The target is a tail assembly chaperone from Alphaproteobacteria, possibly a single domain of the full protein. Its binding site is mostly helical, with hydrophobic side chains bordered by glutamines and basic residues.

Target sequence: MDLKTFRTDNEKEQDGTWVDLGDGVSRLKIARMNNPRYREAQQRKLQRYKMAARSKVVPDDVWEGILNELIAETILVDWEGITMDGEPYPYSIDHAKQALTDLKDFREMVIGFADDIANFKAEMDQATEKNSVRP

Starting minibinder, 64 residues: MTEFERKKAELERELDAEDDRILAEYLRKLGEAGGRNYDEIIRELYRALVRNYERFERAVKRLN

The predicted pose of the binder on its target:
């Protein structure tokens, strides 16, 4: 195995890459889990825990809210072809945060895409739809 | 500044320093987990910070 097959595209990791949802119309733009913006934002948000621990009371929605904010701000950065209740649902950070909060399976799917190295390899663009690859 | 206030300020600096060490440890754990077990690791972080604050509270009580 050649170790260069593990090389990734820094622009895809940091800025995101389009992932098709398999319905021919919907796609998500996904940056990699633990990208630099995610790590920086995570550090800033977790600083609040120093003060919350001193009150000894942290509401449950603060825990889930932190991860959802991180994902919406630094991982799920765009989408196309998404609807809600049959109506177009344009991308915004607020819409992404709401979807991640309300739809557990959607959140898990987004995390799964962000954690899959295959989405961020330099060869990912080469894998799309070339008949010349099938002799 | 009174002796009590000076000693309490020293304990506050120790509290902040240990909190920073705890945060650094759990940031490393979160990075290694890659989004897996996020809720669990965050709960452990919170509990560690609470324990450190309780140590601080007991130490302040002993200043009396």
């Amino acid at each position: 195995m050649d170790l260069k097959t593990f090389r990734t595209d820094n622009e895809k990791e940091q800025d995101g890459t389009w992932v098709d949802l398999g319905d021919g119309v919907s796609r998500l733009k996904i940056a990699r889990m633990n990208n630099p913006r995610y790590r920086e934002a995570q550090q800033r948000k977790l600083q609040r825990y120093k003060m919350a621990a001193r009150s000894k009371v942290v509401p449950d929605d603060v825990w889930e809210g932190i991860l959802n904010e991180l994902i919406a701000e630094t991982i799920l950065v765009d989408w196309e072809g998404i609807t809600m209740d049959g109506e177009p649902y344009p991308y915004s950070i607020d819409h992404a945060k709401q979807a991640l909060t309300d739809l557990k399976d959607f959140r898990e799917m987004v995390i799964g895409f962000a954690d899959d190295i295959a989405n961020f390899k330099a060869e990912m663009d080469q894998a799309t739809e070339k008949n010349s690859v099938r002799p | 500044m009174t002796e009590f206030e000076r000693k309490k300020a020293e304990l506050e600096r120790e509290l902040d320093a240990e909190d920073d060490r705890i945060l650094a440890e759990y940031l490393r754990k979160l990075g290694e987990a890659g989004g897996r077990n996020y809720d669990e690791i965050i709960r452990e972080l919170y509990r560690a910070l609470v324990r450190n604050y309780e140590r601080f509270e007991r130490a302040v009580k002993r200043l009396n």

All structures and binding outcomes here are computed predictions, and none comes from an experiment.

Two binder helices cover the site. The first runs along target Gln42, Gln43 and Leu46 and presents aspartates to target Lys50 and Arg54. The second lies against target Tyr49, Ala53, Trp63 and Leu67. Each variant is made from the running best, initially the starting design, and compared with it.

## Variant 1: Ile42Leu

Ile42Leu is predicted to enhance affinity and becomes the running best. On the second helix, leucine keeps isoleucine's contacts with target Tyr49 and Trp63 and also reaches Ile66, while binder Tyr38 gains a hydrogen bond to target Gln42. Moving the branch one carbon outward probably fits this hydrophobic patch better.

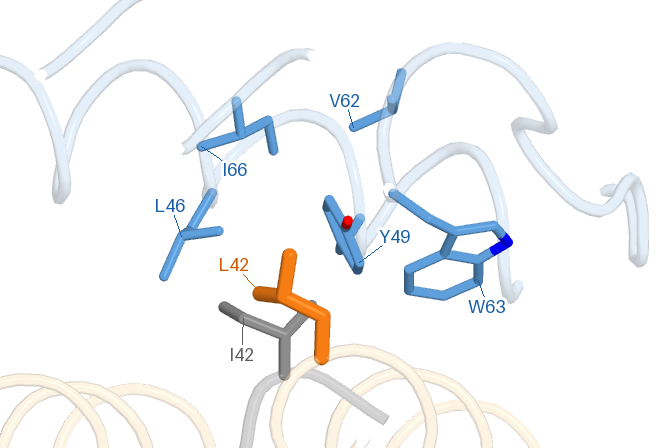
Ile42Leu, with the old side chain gray, the new one orange, and target residues including Tyr49, Trp63 and Ile66 blue. Each close-up shows one of several predicted models, with close polar atoms joined by dashes; the text follows the consensus of the predictions, so the two can differ.

## Variant 2: Leu30Phe and Tyr46His

After Leu30Phe and Tyr46His, the predicted affinity is lower, and the pair is dropped. On the first helix, Phe30 adds target Leu46 to the existing Gln42 contact. On the second, Tyr46 touches target Tyr49, Ala52, Ala53, Val58 and Trp63 and hydrogen-bonds to the Val57 backbone, whereas histidine packs and hydrogen-bonds only with Tyr49. Binder Val50 also leaves target Ala53. The smaller footprint may explain the loss, though this variant cannot separate the changes.

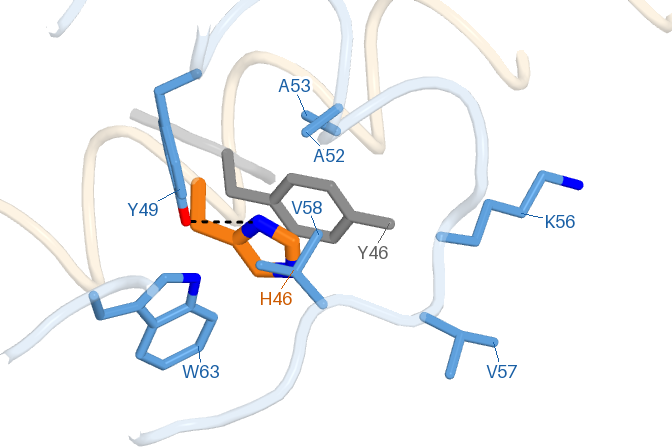
Tyr46His among target Tyr49, Ala52, Ala53, Val57, Val58 and Trp63.

## Variant 3: Leu23Ile and Leu27Met

The computed effect of Leu23Ile with Leu27Met on binding is favorable, and both first-helix changes are kept. Ile23 retains target Leu46 and Lys50 and adds Gln47. Met27, like leucine, covers target Gln42, Gln43 and Leu46. Binder Leu42 and Tyr46 lose touch with target Trp63, so a better fit along the first helix may outweigh that cost. The credit belongs to the pair.

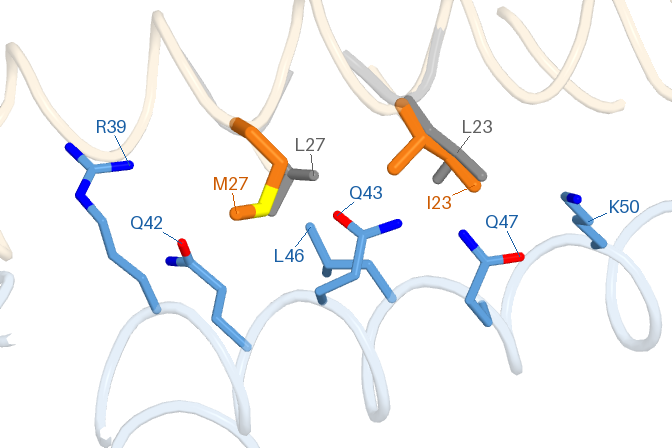
Leu23Ile and Leu27Met beside target Gln42, Gln43, Leu46, Gln47 and Lys50.

## Variant 4: Leu15Asp and Tyr53Gln

Introduced into the running best, Leu15Asp and Tyr53Gln produce a loss in predicted binding, and neither is kept. The original residues lie against target Arg54, one from each helix. Gln53 still does, but Asp15 has no lasting contact. Binder Asp16 gains a salt bridge to target Lys50, and binder Arg43 and Tyr46 reach target Trp63, but these apparently cannot replace the nonpolar packing around Arg54.

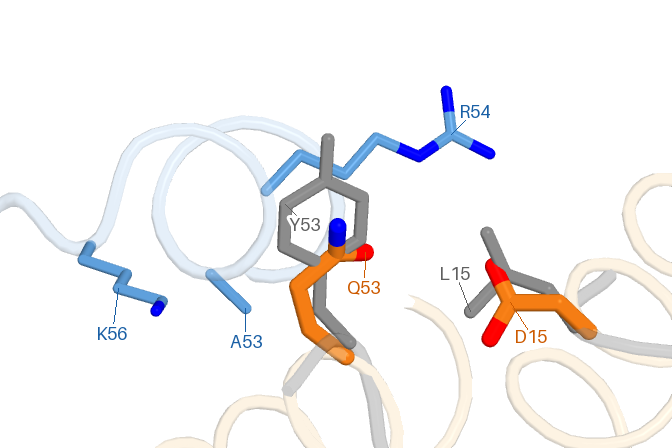
Leu15Asp and Tyr53Gln near target Ala53, Arg54 and Lys56.

## Variant 5: Leu15Gly and Leu49Met

Leu15Gly with Leu49Met is predicted to lower affinity sharply and is discarded. In the running best, Leu15 meets target Arg54, and Leu49, on the second helix, meets target Tyr49. The variant cannot be placed reliably on the target, so there are no new contacts to interpret. Glycine removes a side chain and may destabilize the first helix, but the methionine could also contribute.

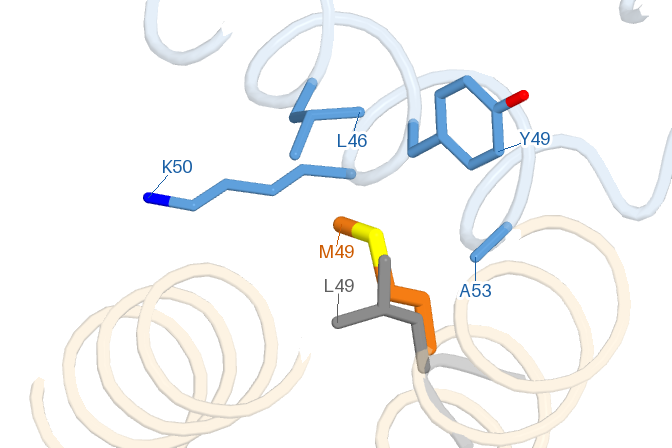
Leu49Met, laid onto the earlier design's pose, with target Leu46, Tyr49, Lys50 and Ala53.

## Variant 6: Leu30Tyr

After Leu30Tyr, the modelled affinity is much lower, so leucine stays. The side chain leaves target Gln42 for Leu67, and binder Tyr38 loses its hydrogen bond to that glutamine, although binder Arg43 picks up target Trp63. Accommodating the hydroxyl-bearing ring seems to disturb this end of the interface.

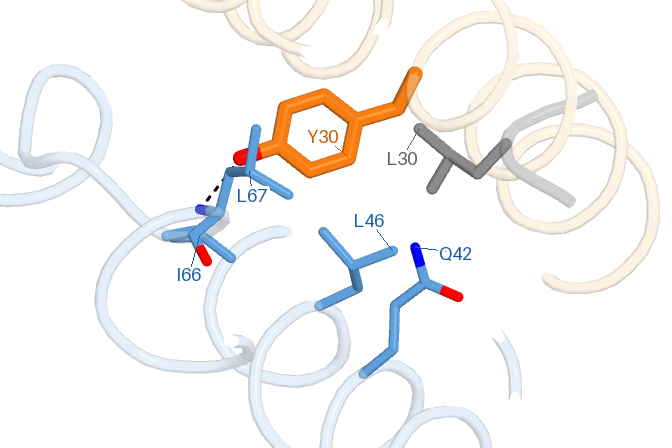
Leu30Tyr with target Gln42, Leu46, Ile66 and Leu67.

## Variant 7: Leu42Ser and Leu45Phe

The predicted effect of Leu42Ser with Leu45Phe on binding is strongly unfavorable, and both are dropped. Ser42 touches target Trp63 in place of Tyr49. One helical turn along, Phe45 keeps target Leu46 and Tyr49 and adds Trp63. Two hydrogen bonds disappear, from the binder's Gly31 backbone to target Asn34 and from binder Tyr38 to target Gln42. A small polar residue beside a bulky ring plausibly changes how the helix sits.

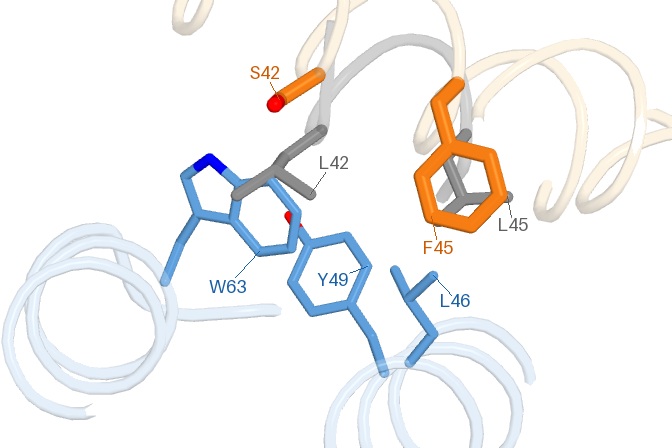
Leu42Ser and Leu45Phe with target Leu46, Tyr49 and Trp63.

## Variant 8: Leu45Met

Introduced into the running best, Leu45Met leaves computed binding about the same and is not adopted. Methionine covers target Leu46 and Tyr49 just as leucine does. Binder Leu42, Arg43 and Tyr46 gain target Trp63, while Leu42 loses target Tyr49 and Tyr46 loses target Pro59. These exchanges appear to balance.

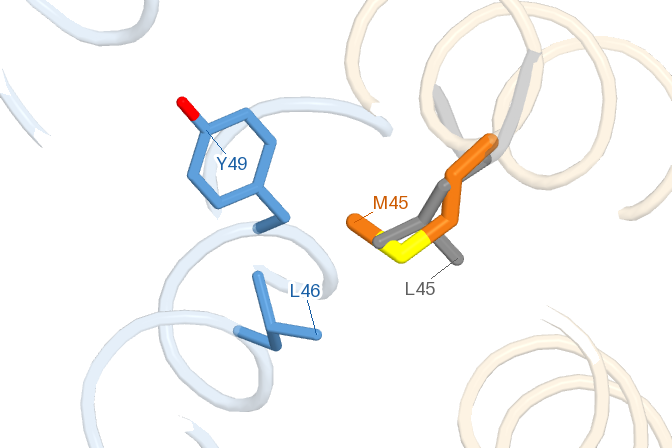
Leu45Met against target Leu46 and Tyr49.

## Variant 9: Gly31Glu and Leu45Met

Gly31Glu with Leu45Met is predicted to enhance affinity, and both are carried forward. Near the end of the first helix, Glu31 preserves the backbone hydrogen bond to target Asn34, packs against Asn34 and Arg39, and forms a salt bridge with that arginine. Met45 keeps target Leu46 and Tyr49, while binder Leu42 again loses Tyr49. Since Leu45Met alone is neutral in the same background, the glutamate is the likely source of the gain.

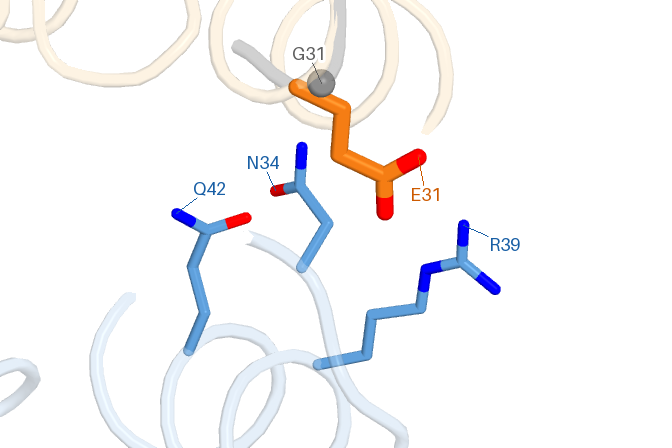
Gly31Glu beside target Asn34, Arg39 and Gln42.

## Variant 10: Met45Glu

After Met45Glu, the predicted affinity is far lower, and methionine remains. Glutamate still touches target Leu46 but gives up Tyr49. Its length resembles methionine's, so the likely problem is the cost of stripping water from a carboxylate against a hydrophobic surface.

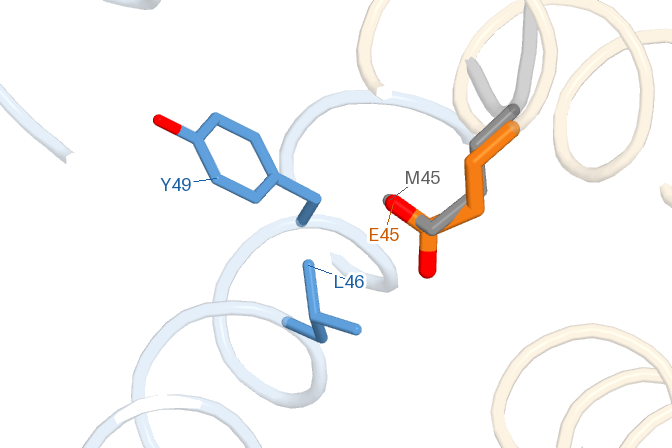
Met45Glu next to target Leu46 and Tyr49.

## Variant 11: Glu57Lys

The computed effect of Glu57Lys on binding is essentially nil, and glutamate is retained. Late in the second helix, a salt bridge to target Lys56 gives way to two neighboring positive charges. The contacts alone would suggest a penalty, but solvent may screen these flexible side chains enough that their pairing matters little.

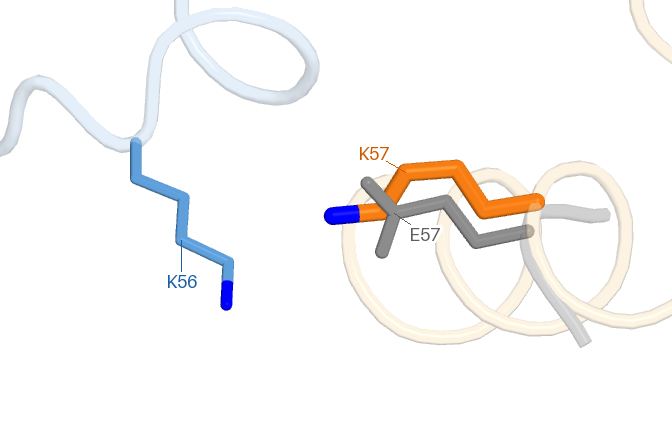
Glu57Lys near target Lys56.

## Variant 12: Leu30Phe

Introduced into the running best, Leu30Phe produces a gain in predicted binding and is kept. The ring holds target Gln42 and extends to Leu46, probably filling space that leucine leaves open. Binder Met27 gains target Arg39, binder Leu42 trades target Ile66 for Tyr49, and binder Tyr46 hydrogen-bonds to the backbone of target Ala52. This points to Tyr46His as the liability in variant 2, although the background differs.

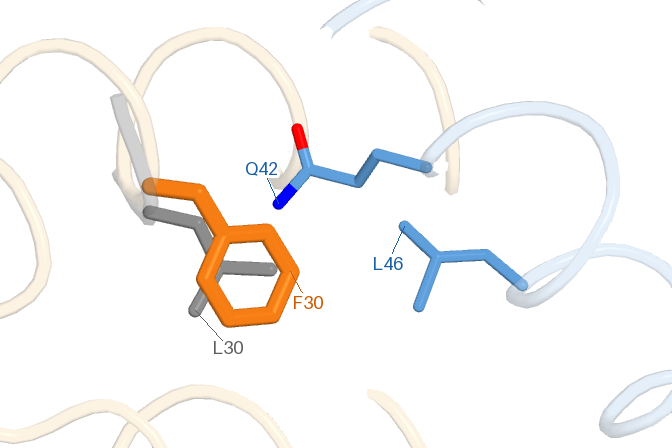
Leu30Phe against target Gln42 and Leu46.

## Variant 13: Phe30Tyr

Phe30Tyr is predicted to lower affinity greatly and is rejected. With just one added hydroxyl, the ring leaves target Gln42 and Leu46 for Ile111, and the binder shifts. Its Leu42 gains target Leu67, but its Ile23 loses target Gln47 and its Met27 loses target Arg39 and Gln42. Together with variant 6, this suggests that a polar tip cannot be accommodated where phenylalanine sits.

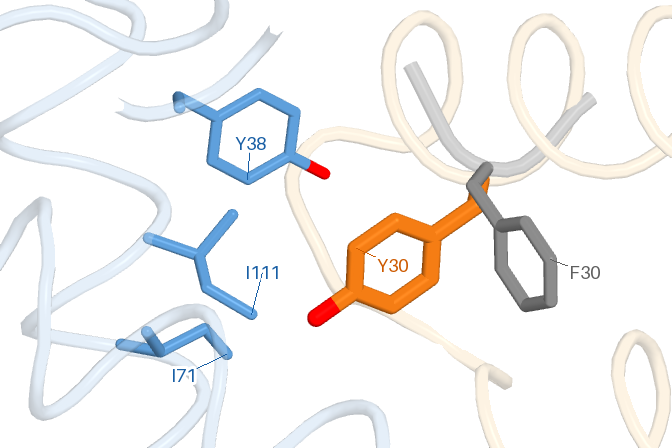
Phe30Tyr, with the old binder laid onto the new pose, near target Tyr38, Ile71 and Ile111.

## Variant 14: Phe30Val

After Phe30Val, the computed affinity is much lower, so phenylalanine stays. Valine gives up target Gln42 and Leu46 and finds no stable partner. Binder Ile23 also loses target Leu46 and Gln47, and binder Met27 loses target Arg39. Hydrophobicity alone seems insufficient here, as valine is probably too short to span the gap.

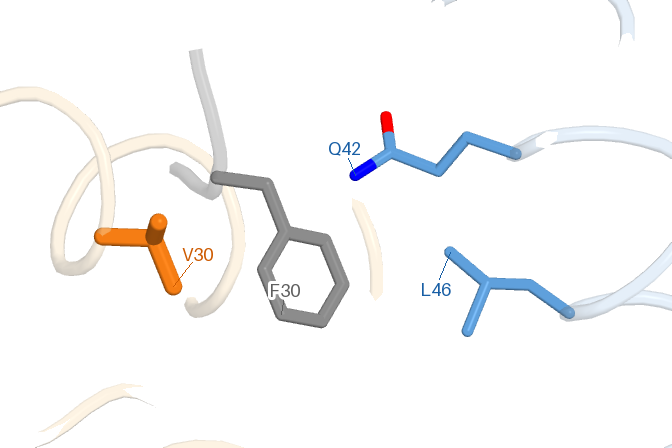
Phe30Val with target Gln42 and Leu46.

## Variant 15: Leu42Val

The predicted effect of Leu42Val on binding is unfavorable, and leucine is retained. In the running best, Leu42 touches both target Tyr49 and Trp63, whereas valine reaches only Tyr49. Binder Ile23 also loses target Gln47. Leucine has now outperformed both beta-branched residues, which suggests that shape matters along with reach.

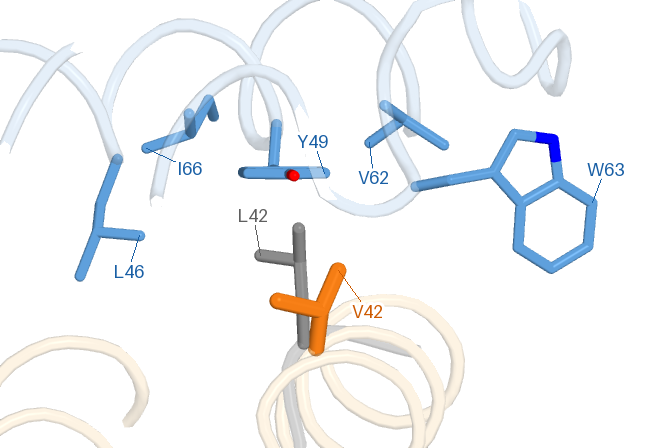
Leu42Val among target Leu46, Tyr49, Val62, Trp63 and Ile66.

## Variant 16: Arg36Met

Introduced into the running best, Arg36Met produces a loss in modelled binding and is dropped. This position lies in the loop between the binder's helices, and neither side chain touches the target consistently. The contacts do not explain the result.

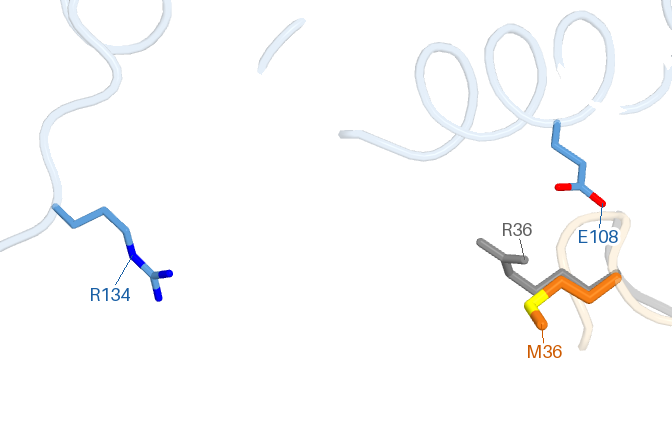
Arg36Met with target Glu108 and Arg134.

## Variant 17: Asp16Glu and Leu42Phe

Asp16Glu with Leu42Phe is predicted to lower affinity, and neither is kept. On the first helix, Glu16 maintains the salt bridge to target Arg54 and adds one to Lys50. Phe42 adds target Leu46 and Ile66 to Tyr49 and Trp63, but binder Met45 loses target Tyr49. The ring may crowd its neighbor, or the longer glutamate may cost more to hold in place; the two effects cannot be separated.

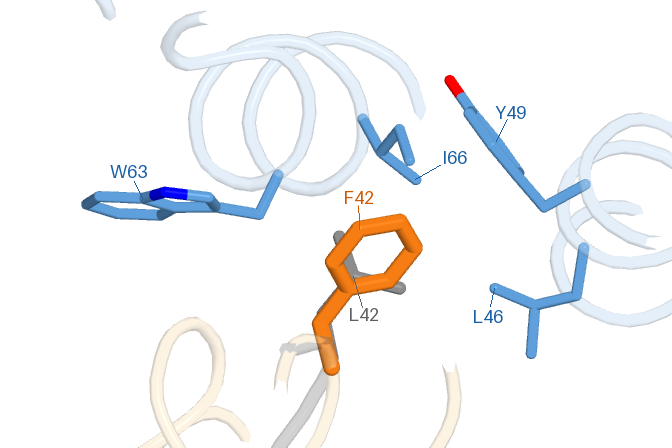
Leu42Phe among target Leu46, Tyr49, Trp63 and Ile66.

## Variant 18: Asp20Glu and Tyr38Ile

After Asp20Glu and Tyr38Ile, the predicted affinity is far lower, and the pair is discarded. Glu20 preserves the first helix's salt bridge to target Lys50. Early in the second helix, Tyr38 hydrogen-bonds to target Gln42 and rests on Ile66, Leu67 and Leu70, of which isoleucine keeps only Leu67. Binder Leu42 gains target Leu67, but binder Met27 loses target Arg39, and the hydrogen bonds to target Asn34 and Ala52 disappear. Losing the tyrosine is the likelier cause, though it is not tested alone.

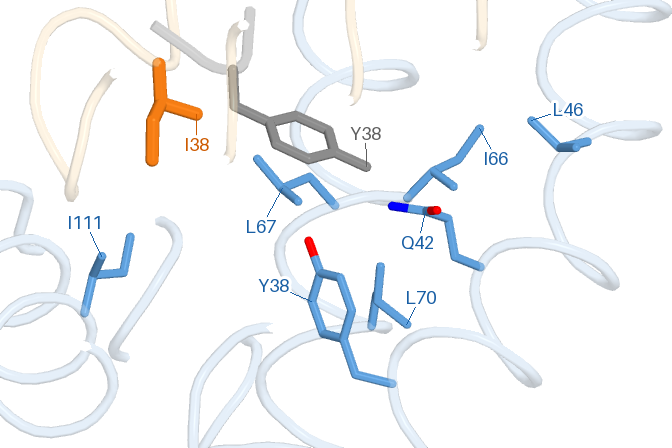
Tyr38Ile with target residues including Gln42, Ile66, Leu67 and Leu70.

## Variant 19: Phe30Gln and Gly34Asp

The computed effect of Phe30Gln with Gly34Asp on binding is strongly unfavorable, and both are rejected. Gln30 leaves target Gln42 and Leu46, hydrogen-bonding instead to target Asn34 and Tyr38 and leaning on that tyrosine. In the binder's loop, Gly34 grazes target Met33, Asn34 and Ile111, whereas aspartate just brushes target Asp115.

Elsewhere, binder Tyr26 gains target Leu46, and the binder's own Tyr38 gains target Met33 and Ile111. Binder Ile23, Met27 and Glu31 lose, respectively, target Gln47, target Arg39 and the backbone hydrogen bond to target Asn34. The new polar contacts seem a poor exchange for aromatic packing, although replacing a loop glycine may also hurt.

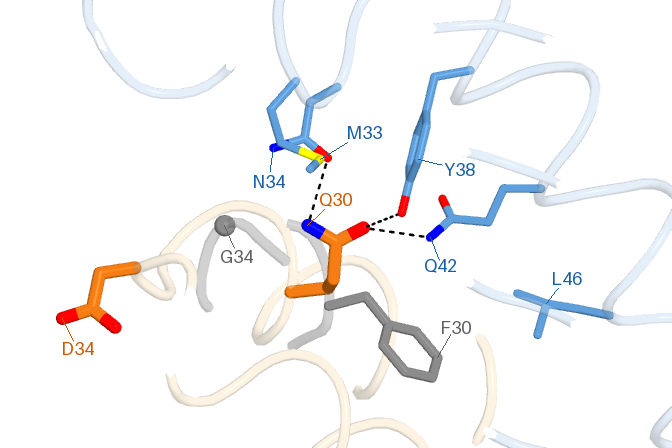
Phe30Gln and Gly34Asp near target Met33, Asn34, Tyr38, Gln42 and Leu46.

## The final design

The overall best is variant 12, which carries Leu23Ile, Leu27Met, Leu30Phe, Gly31Glu, Ile42Leu and Leu45Met. It is predicted to bind far better than the starting design, and its interface is modelled with confidence.

Final sequence: MTEFERKKAELERELDAEDDRIIAEYMRKFEEAGGRNYDEILREMYRALVRNYERFERAVKRLN

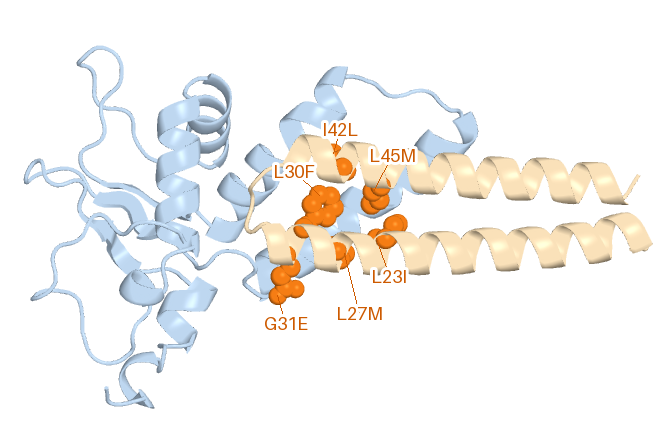
The whole final complex, with the target pale blue, the binder pale orange and the side chains that differ from the start as orange spheres.

## What this target wants

The predictions favor a closely fitted hydrophobic center around target Leu46 and Tyr49. Binder position 30 does best with phenylalanine, which has reach without a polar tip. Position 42 prefers leucine, position 45 accepts leucine or methionine, and Ile23 and Met27 are favored as a pair. Binder Tyr38 and Tyr46 each combine broad packing with a hydrogen bond and look worth preserving, though the evidence comes from paired changes.

Around that center, the favored design sets binder Asp16, Asp19 and Asp20 against target Lys50 and Arg54, with binder Leu15 and Tyr53 flanking the arginine. Glutamate appears useful at binder position 31, although its salt bridge to target Arg39 does not persist in the final model. Reversing the charge at binder position 57 matters little.

On the binder, the predictions argue against tyrosine or valine at 30, beta-branched residues at 42, glutamate at 45, and methionine in place of the loop's Arg36. Paired changes also cast doubt on glutamine at 30, serine or phenylalanine at 42, and glycine or aspartate at 15. Several disfavored variants gain contacts, so any new contact has to be weighed against the packing and hydrogen bonds it displaces.